Side-chain changes in a minibinder against UPF0235 protein GYA65_16425

The target is UPF0235 protein GYA65_16425 from Actinomycetota.

Target sequence: MVRPHPNGAILAVRAVPGASAAKVVGLHGDELRIRVCSPPVDGRANEEIVKVLAAALGLRNRDVQLGSGHASRSKLLVVALPPAELLSRLQPWIGPERAPDR

Starting minibinder sequence: ESELERKAKRIVKITNEVFMESDEEDSEEEYRRKLAKKMEKRGFPGVLAEDVMRVGDEAPSEEEFIVMLMKLIKEFEEKEGLNQ

All structures here are predicted, and each effect comes from comparing modelled interfaces, not from measurement.

The first mutant changes the binder by Glu17Asp, Phe19Met, Glu24Arg and Pro60Ala, and predicted affinity increases. Glu17 had no lasting contact, whereas the shorter Asp17 rests against target Pro40 and hydrogen bonds to the backbone of target Gly43. The flexible Met19 keeps the phenyl ring's contact with target Ala15 but trades its other partners for target Ala45 and Lys75. Arg24 gives up salt bridges to target Arg33 and Arg35, stays against target Val16 and hydrogen bonds to the backbone of target Pro17. Position 60 only grazes the target with either side chain. No single change can be credited, and all four are carried forward.

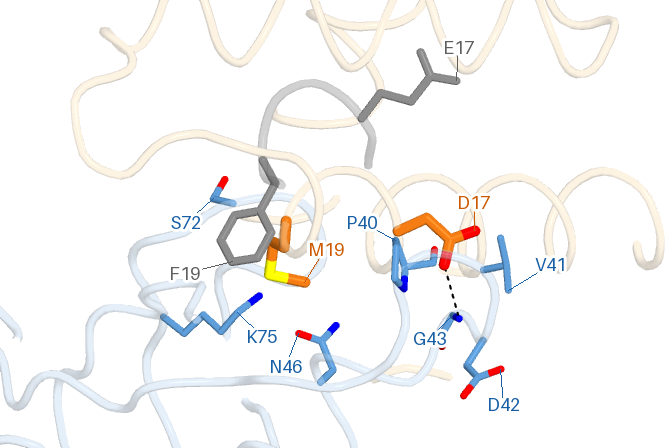
Phe19Met and Glu17Asp near target Pro40, Gly43 and Lys75, with old side chains gray, new ones orange and target residues blue. Here and below, any dashes link polar atoms that lie close in one sampled model; the text goes by what most predictions agree on, which may be fewer bonds.

Adding Glu28Asp and Tyr31Leu is expected to reduce affinity sharply. In the binder's second helix, Glu28 forms salt bridges with target Arg14 and Arg73, while Tyr31 lies against that same Arg73. The mutant has no reliable bound structure, but a shorter acid and the loss of a flat ring plausibly weaken this hold on the arginines. Neither change is kept.

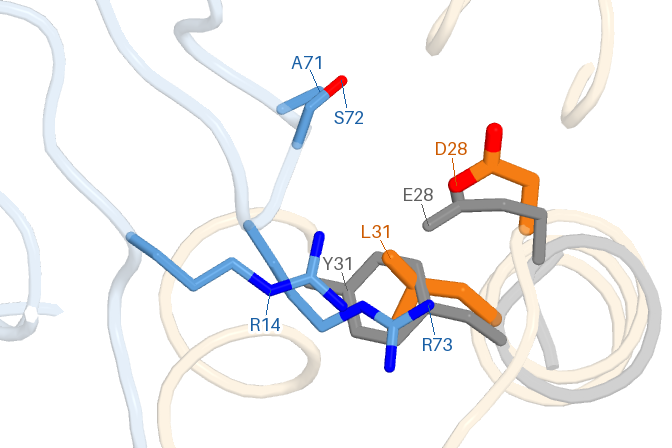
Glu28Asp and Tyr31Leu, overlaid on the earlier pose, beside target Arg14 and Arg73.

With Lys13Arg and Glu21Phe, the binder scores above the best design so far. Lys13 only brushed target Gly43, whereas arginine, with its broad guanidinium group, settles against it. Phe21 does not keep the glutamate's contact with target Pro40, and binder Met20 also loses touch with that proline. The contacts therefore explain little, although removing an acid may suit a target loop that carries Asp42. Both changes are retained.

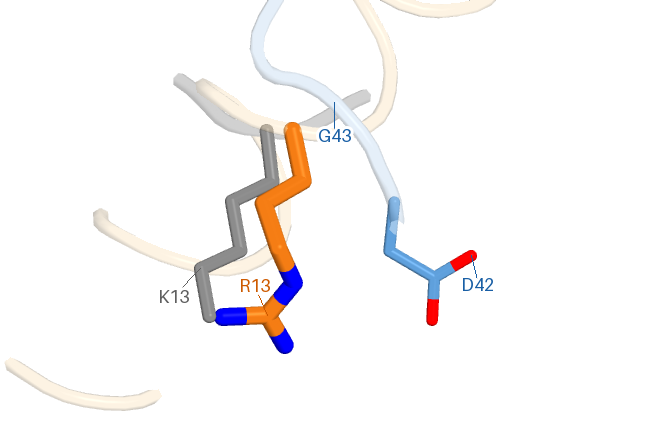
Lys13Arg beside target Asp42 and Gly43.

Phe65Ser, made alone, brings a large predicted loss and is dropped. Phe65, in the fourth helix, lies against target His70, and with serine there the binder cannot be placed with confidence. A small polar side chain probably fails to cover the histidine and may also leave a gap between the binder's own helices.

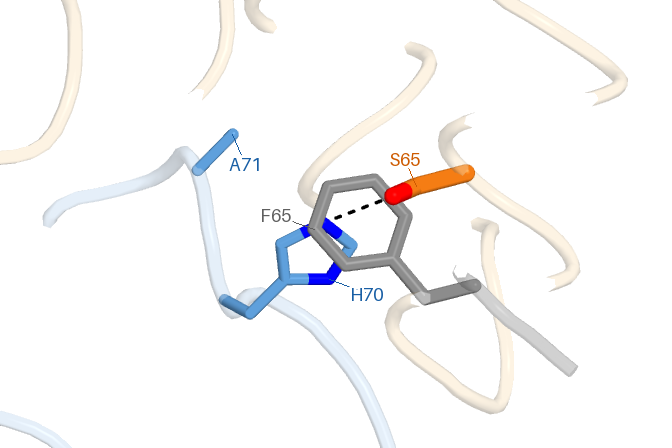
Phe65Ser beside target His70 and Ala71.

The combination of Asp17Glu, Val52Ile, Ala60Val and Phe65Met is predicted to bind much more weakly. No dependable complex emerges. Val52 and Ala60 had only glancing contacts, so likelier causes are lengthening the acid that bonds to target Gly43 and removing the ring beside target His70. The best design so far stands.

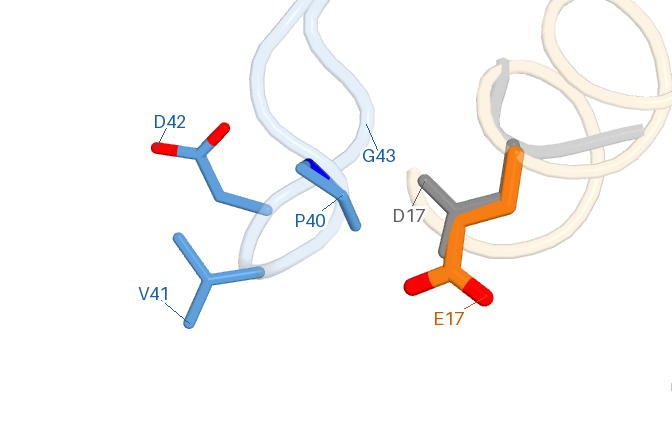
Asp17Glu beside the target loop from Pro40 to Gly43.

Asp26Ala with Glu28Asp scores far below the best design so far and is set aside. Ala26 still hydrogen bonds to target Arg73, since that bond uses the binder's backbone. Asp28 keeps the salt bridge to target Arg73 but loses the one to target Arg14, which suggests that glutamate's extra methylene is needed to reach both. Farther away, binder Asp17 loses its bond to target Gly43, and binder Asn16 switches a hydrogen bond from target Ala45 to that glycine, so the cost may be spread across the interface.

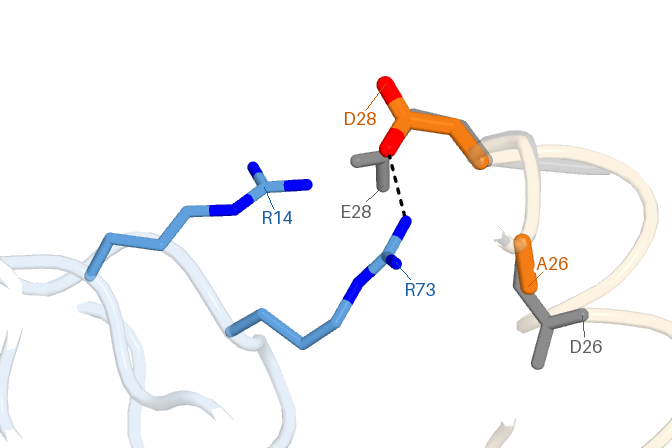
Glu28Asp and Asp26Ala with target Arg14 and Arg73.

When Met20Arg is paired with Gly56Asn, predicted affinity decreases steeply. Met20 lay among target Val36, Cys37 and Pro39, a nonpolar patch ill suited to a charge. Gly56 made backbone hydrogen bonds with target Gly69 and His70, a close approach that a side chain could obstruct. Either effect might explain why no clear binding mode appears, and the pair is discarded.

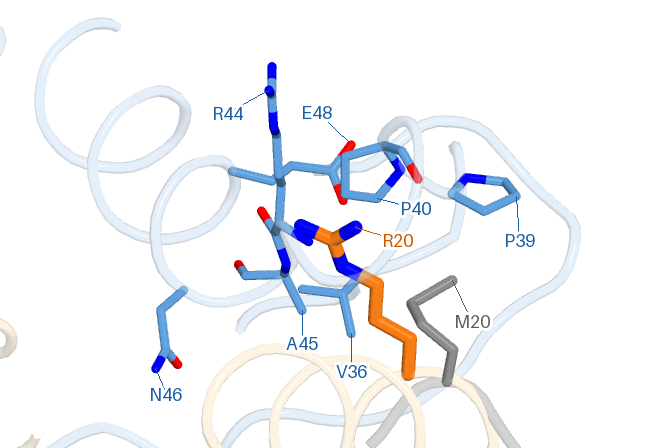
Met20Arg, overlaid on the earlier pose, near target Val36, Pro39 and Ala45.

Thr15Lys and Arg24Ala together give a large predicted loss, and neither is adopted. Thr15 sat against target Ala71, where a long, charged lysine may not fit, and alanine probably cannot reach target Pro17 as Arg24 did. Both readings rest on the old contacts, because the mutant's placement is uncertain.

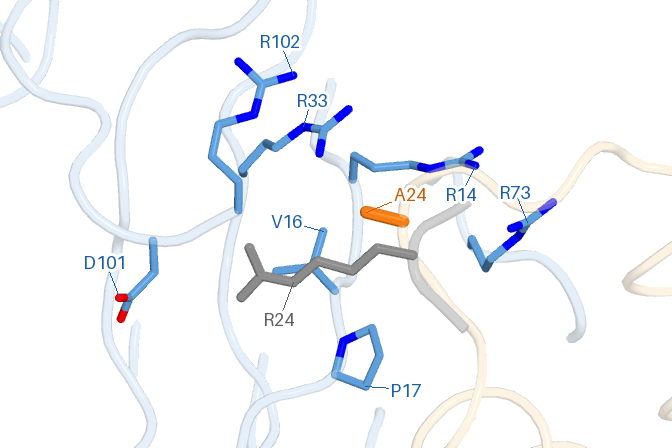
Arg24Ala, overlaid on the earlier pose, near target Val16 and Pro17.

A mutant carrying Arg13Gly, Gly56Ala, Ser61Pro and Phe65Ala is expected to have much lower affinity. Binder Gly56, Ser61 and Phe65 all engaged target His70, the first two through their backbones. Adding a methyl, constraining the loop with proline and removing the ring could each disturb that site, while Gly13 has no side chain to offer target Gly43. No convincing complex forms in the prediction, and the changes are dropped.

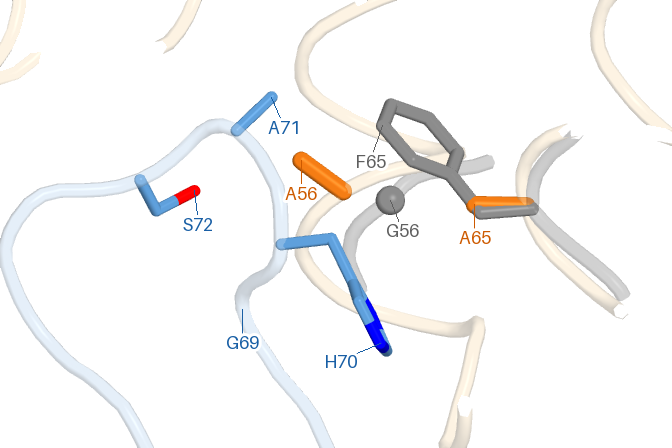
Gly56Ala and Phe65Ala, overlaid on the earlier pose, around target Gly69, His70 and Ala71.

The set Arg13His, Met20Glu, Arg24Leu and Asp57Gln scores far below the best design so far and is not kept. Its bound geometry is unresolved. Glu20 would bring a charge to the nonpolar patch at target Val36, and Gln57 may not reproduce the aspartate's hydrogen bond to target Ser72. The arginines that met target Gly43 and Pro17 are gone as well.

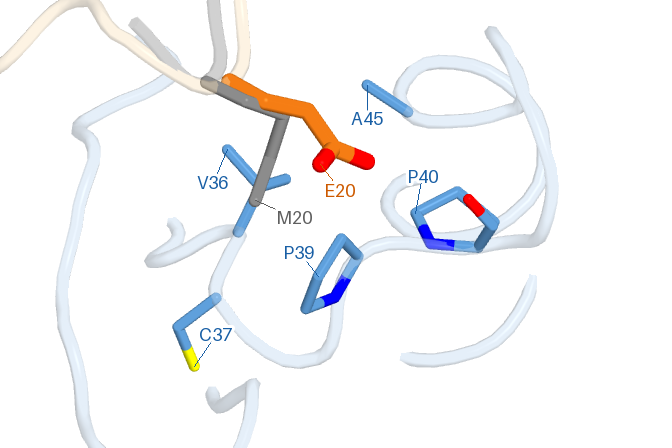
Met20Glu, overlaid on the earlier pose, near target Val36, Cys37 and Pro39.

Arg24Gly plus Glu28His is expected to reduce affinity greatly. Glycine removes the side chain lying on target Pro17 and may loosen the binder's loop, while histidine lacks the negative charge that paired with target Arg14 and Arg73. The mutant has no trustworthy pose and is left behind.

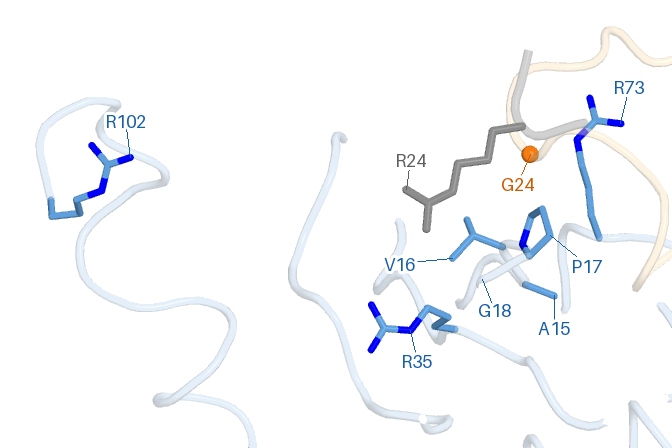
Arg24Gly near target Val16, Pro17 and Arg35.

With Asn16Ser, Asp26Glu, Ala59Tyr and Phe65Thr, predicted affinity decreases markedly, so the design stays as it was. Asn16 nestled against target Gly43, Ala45 and Asn46 and hydrogen bonded to the backbone of the latter two. Serine is probably too short to do the same. However, the mutant also loses the ring at target His70 and adds bulk nearby at position 59, and it yields no reliable structure to help separate these effects.

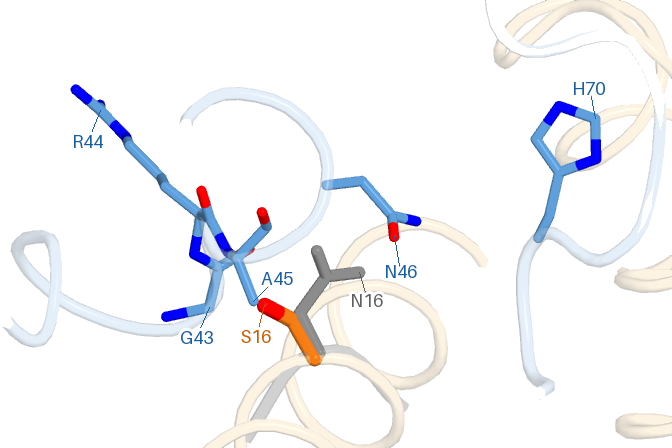
Asn16Ser, overlaid on the earlier pose, beside target Gly43, Ala45 and Asn46.

The single change Glu64Leu is expected to enhance affinity, and it joins the best design so far. Neither side chain makes lasting contact with the target, so the effect appears indirect. Binder Phe21 now meets target Pro40, and the backbone of binder Ala59 gains a hydrogen bond to target His70, while binder Gly56, Ser61 and Glu62 each lose one. Leucine may alter how the fourth helix and the preceding loop settle, although the contacts do not establish a cause.

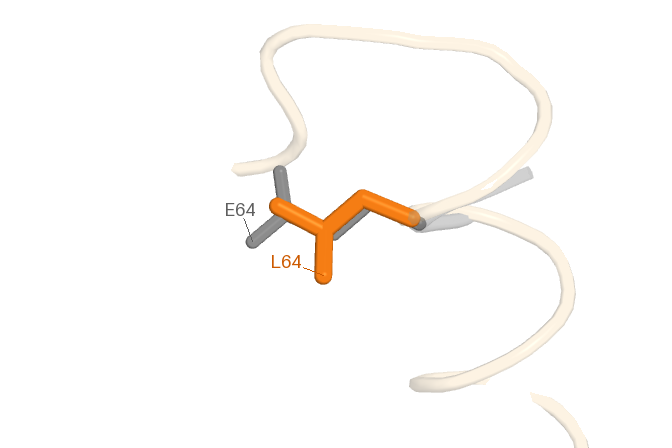
Glu64Leu in the binder, with no target residue close enough to draw.

Combining Arg13Lys, Arg24Asp, Asp26Glu and Tyr31Phe produces a large predicted loss. Three of the changes are conservative, but Asp24 replaces a long side chain that lay along target Val16 and Pro17 and donated a hydrogen bond to the proline's backbone. A short carboxylate cannot donate that bond, making it a reasonable suspect, though the new contacts cannot be assigned. None of the four is retained.

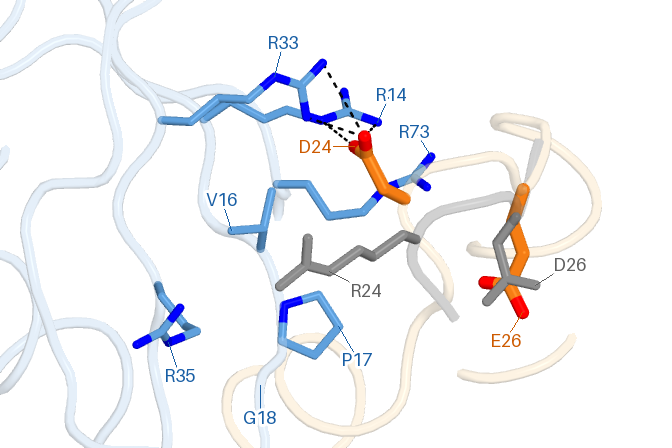
Arg24Asp and Asp26Glu near target Val16, Pro17 and Arg73.

The mutant with Asp17Asn and Ala59Leu is predicted to bind far more weakly and is rejected. Asn17 loses the hydrogen bond to target Gly43 despite being about the size of aspartate. Leu59 leans on target Gly67, and the binder's loop rearranges its bonds: Ala60 now engages target Gly67 and His70, while Asp57 lets go of target Ser68. The new contacts apparently do not repay the lost ones.

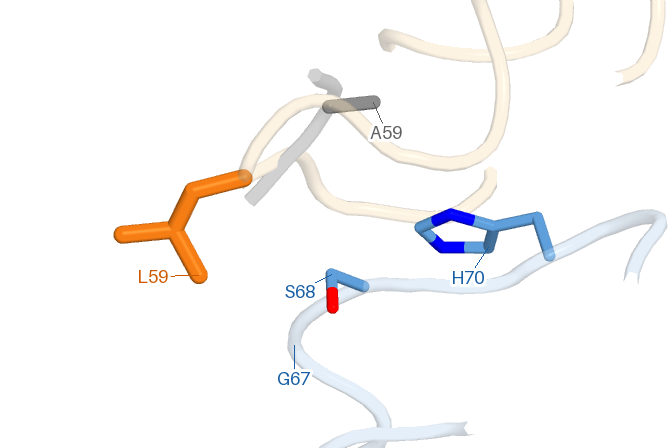
Ala59Leu beside target Gly67, Ser68 and His70.

After Ala59Thr and Glu62His, the binder scores far below the best design so far, and both are reversed. Ala59 bonded to target His70 through its backbone, and Glu62 only skirted that histidine. A branched threonine might distort the loop, but with no well-defined complex the size of the loss remains unexplained.

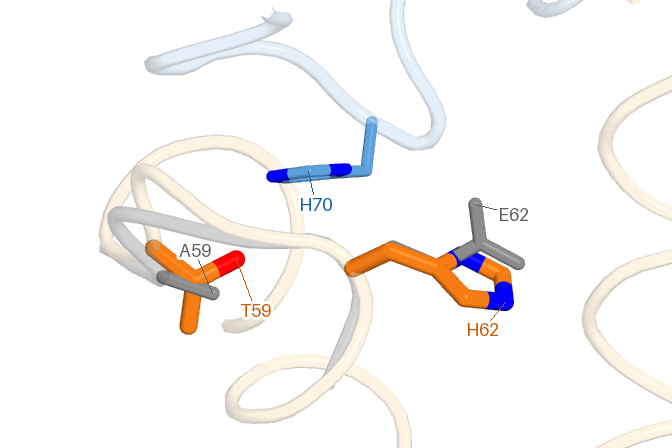
Ala59Thr and Glu62His, overlaid on the earlier pose, beside target His70.

Introducing Met20Tyr, Asp26Pro, Ala59Val and Glu62Leu makes predicted affinity fall sharply. The binder shifts on the target. Tyr20 keeps none of the methionine's contacts with target Val36, Ser38 and Ala45, Pro26 and binder Ser27 lose their backbone bonds to target Arg73, and Val59 merely brushes target Gly69 and His70. Binder Arg24 also leaves target Val16 and Pro17. A bulky ring and a stiffened loop may both contribute, and the mutant is not carried forward.

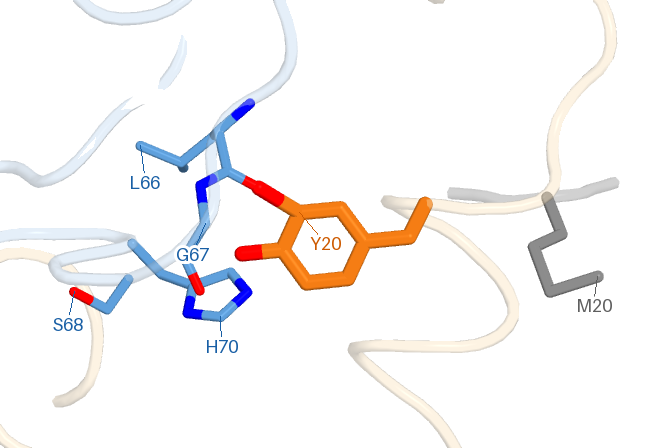
Met20Tyr, with the old binder overlaid on the new pose, and target Leu66, Gly67, Ser68 and His70.

Asp26His and Tyr31Phe are together expected to reduce affinity substantially, and neither is kept. Both original residues met target Arg73, and the mutant cannot be positioned reliably. Asp26 may help shape the loop that presents its backbone, or the tyrosine hydroxyl may matter more than the contacts reveal.

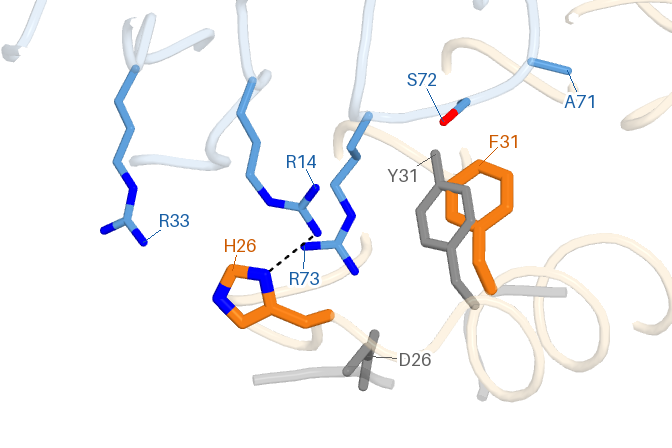
Tyr31Phe and Asp26His near target Arg14, Ser72 and Arg73.

For Phe21Leu with Glu28Trp, the result is a large predicted loss, and the pair is dropped. Tryptophan cannot form the salt bridges to target Arg14 and Arg73, and leucine offers target Pro40 no aromatic face. The missing charge seems the likelier cause, although the modelled complex is too uncertain to confirm it.

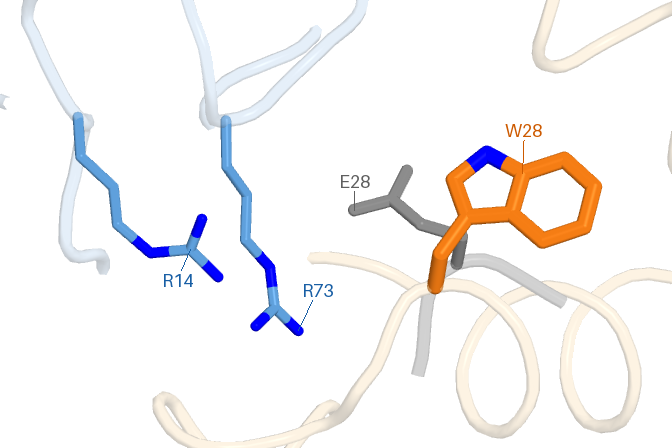
Glu28Trp beside target Arg14 and Arg73.

The best design overall carries Lys13Arg, Glu17Asp, Phe19Met, Glu21Phe, Glu24Arg, Pro60Ala and Glu64Leu. It is predicted to bind much more tightly than the starting design, and its interface is modelled with confidence.

Final sequence: ESELERKAKRIVRITNDVMMFSDREDSEEEYRRKLAKKMEKRGFPGVLAEDVMRVGDEAASEELFIVMLMKLIKEFEEKEGLNQ

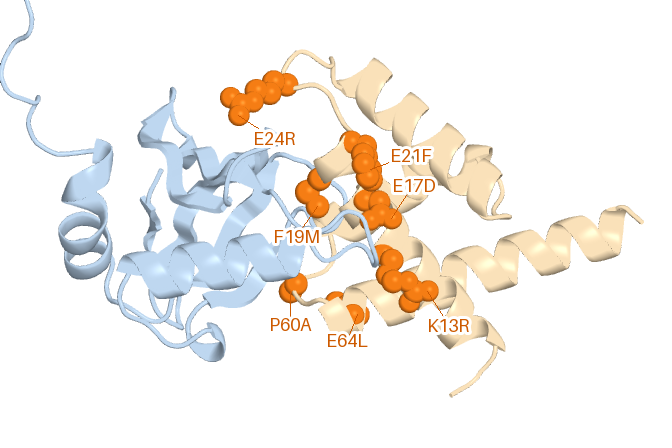
The final complex, with the target pale blue, the binder pale orange and side chains that differ from the start as orange spheres.

The predictions favor a binder that holds three parts of this target, though most preferences are inferred from changes made in groups. Along the target stretch from Val36 to Asn46, the binder's first helix supplies Asn16 and Asp17 for hydrogen bonds to the backbone, a flexible nonpolar Met20, and Arg13 and Phe21 for packing. Around target Arg14 and Arg73, the favored binder has a full-length acid at Glu28, the ring of Tyr31 and the backbone of Asp26 and Ser27, with the long Arg24 reaching target Pro17. At target His70, it has an aromatic Phe65 and small Gly56 and Ala59 that let the backbone approach, while Asp57 bonds to target Ser72.

Only two preferences rest on single changes: phenylalanine over serine at binder position 65, and leucine over glutamate at position 64, outside the interface. The remaining predictions argue against charge or a bulky ring at binder position 20, shortening or neutralizing Glu28, replacing Asp17, Arg24, Asp26 or Tyr31, and enlarging Gly56 or Ala59.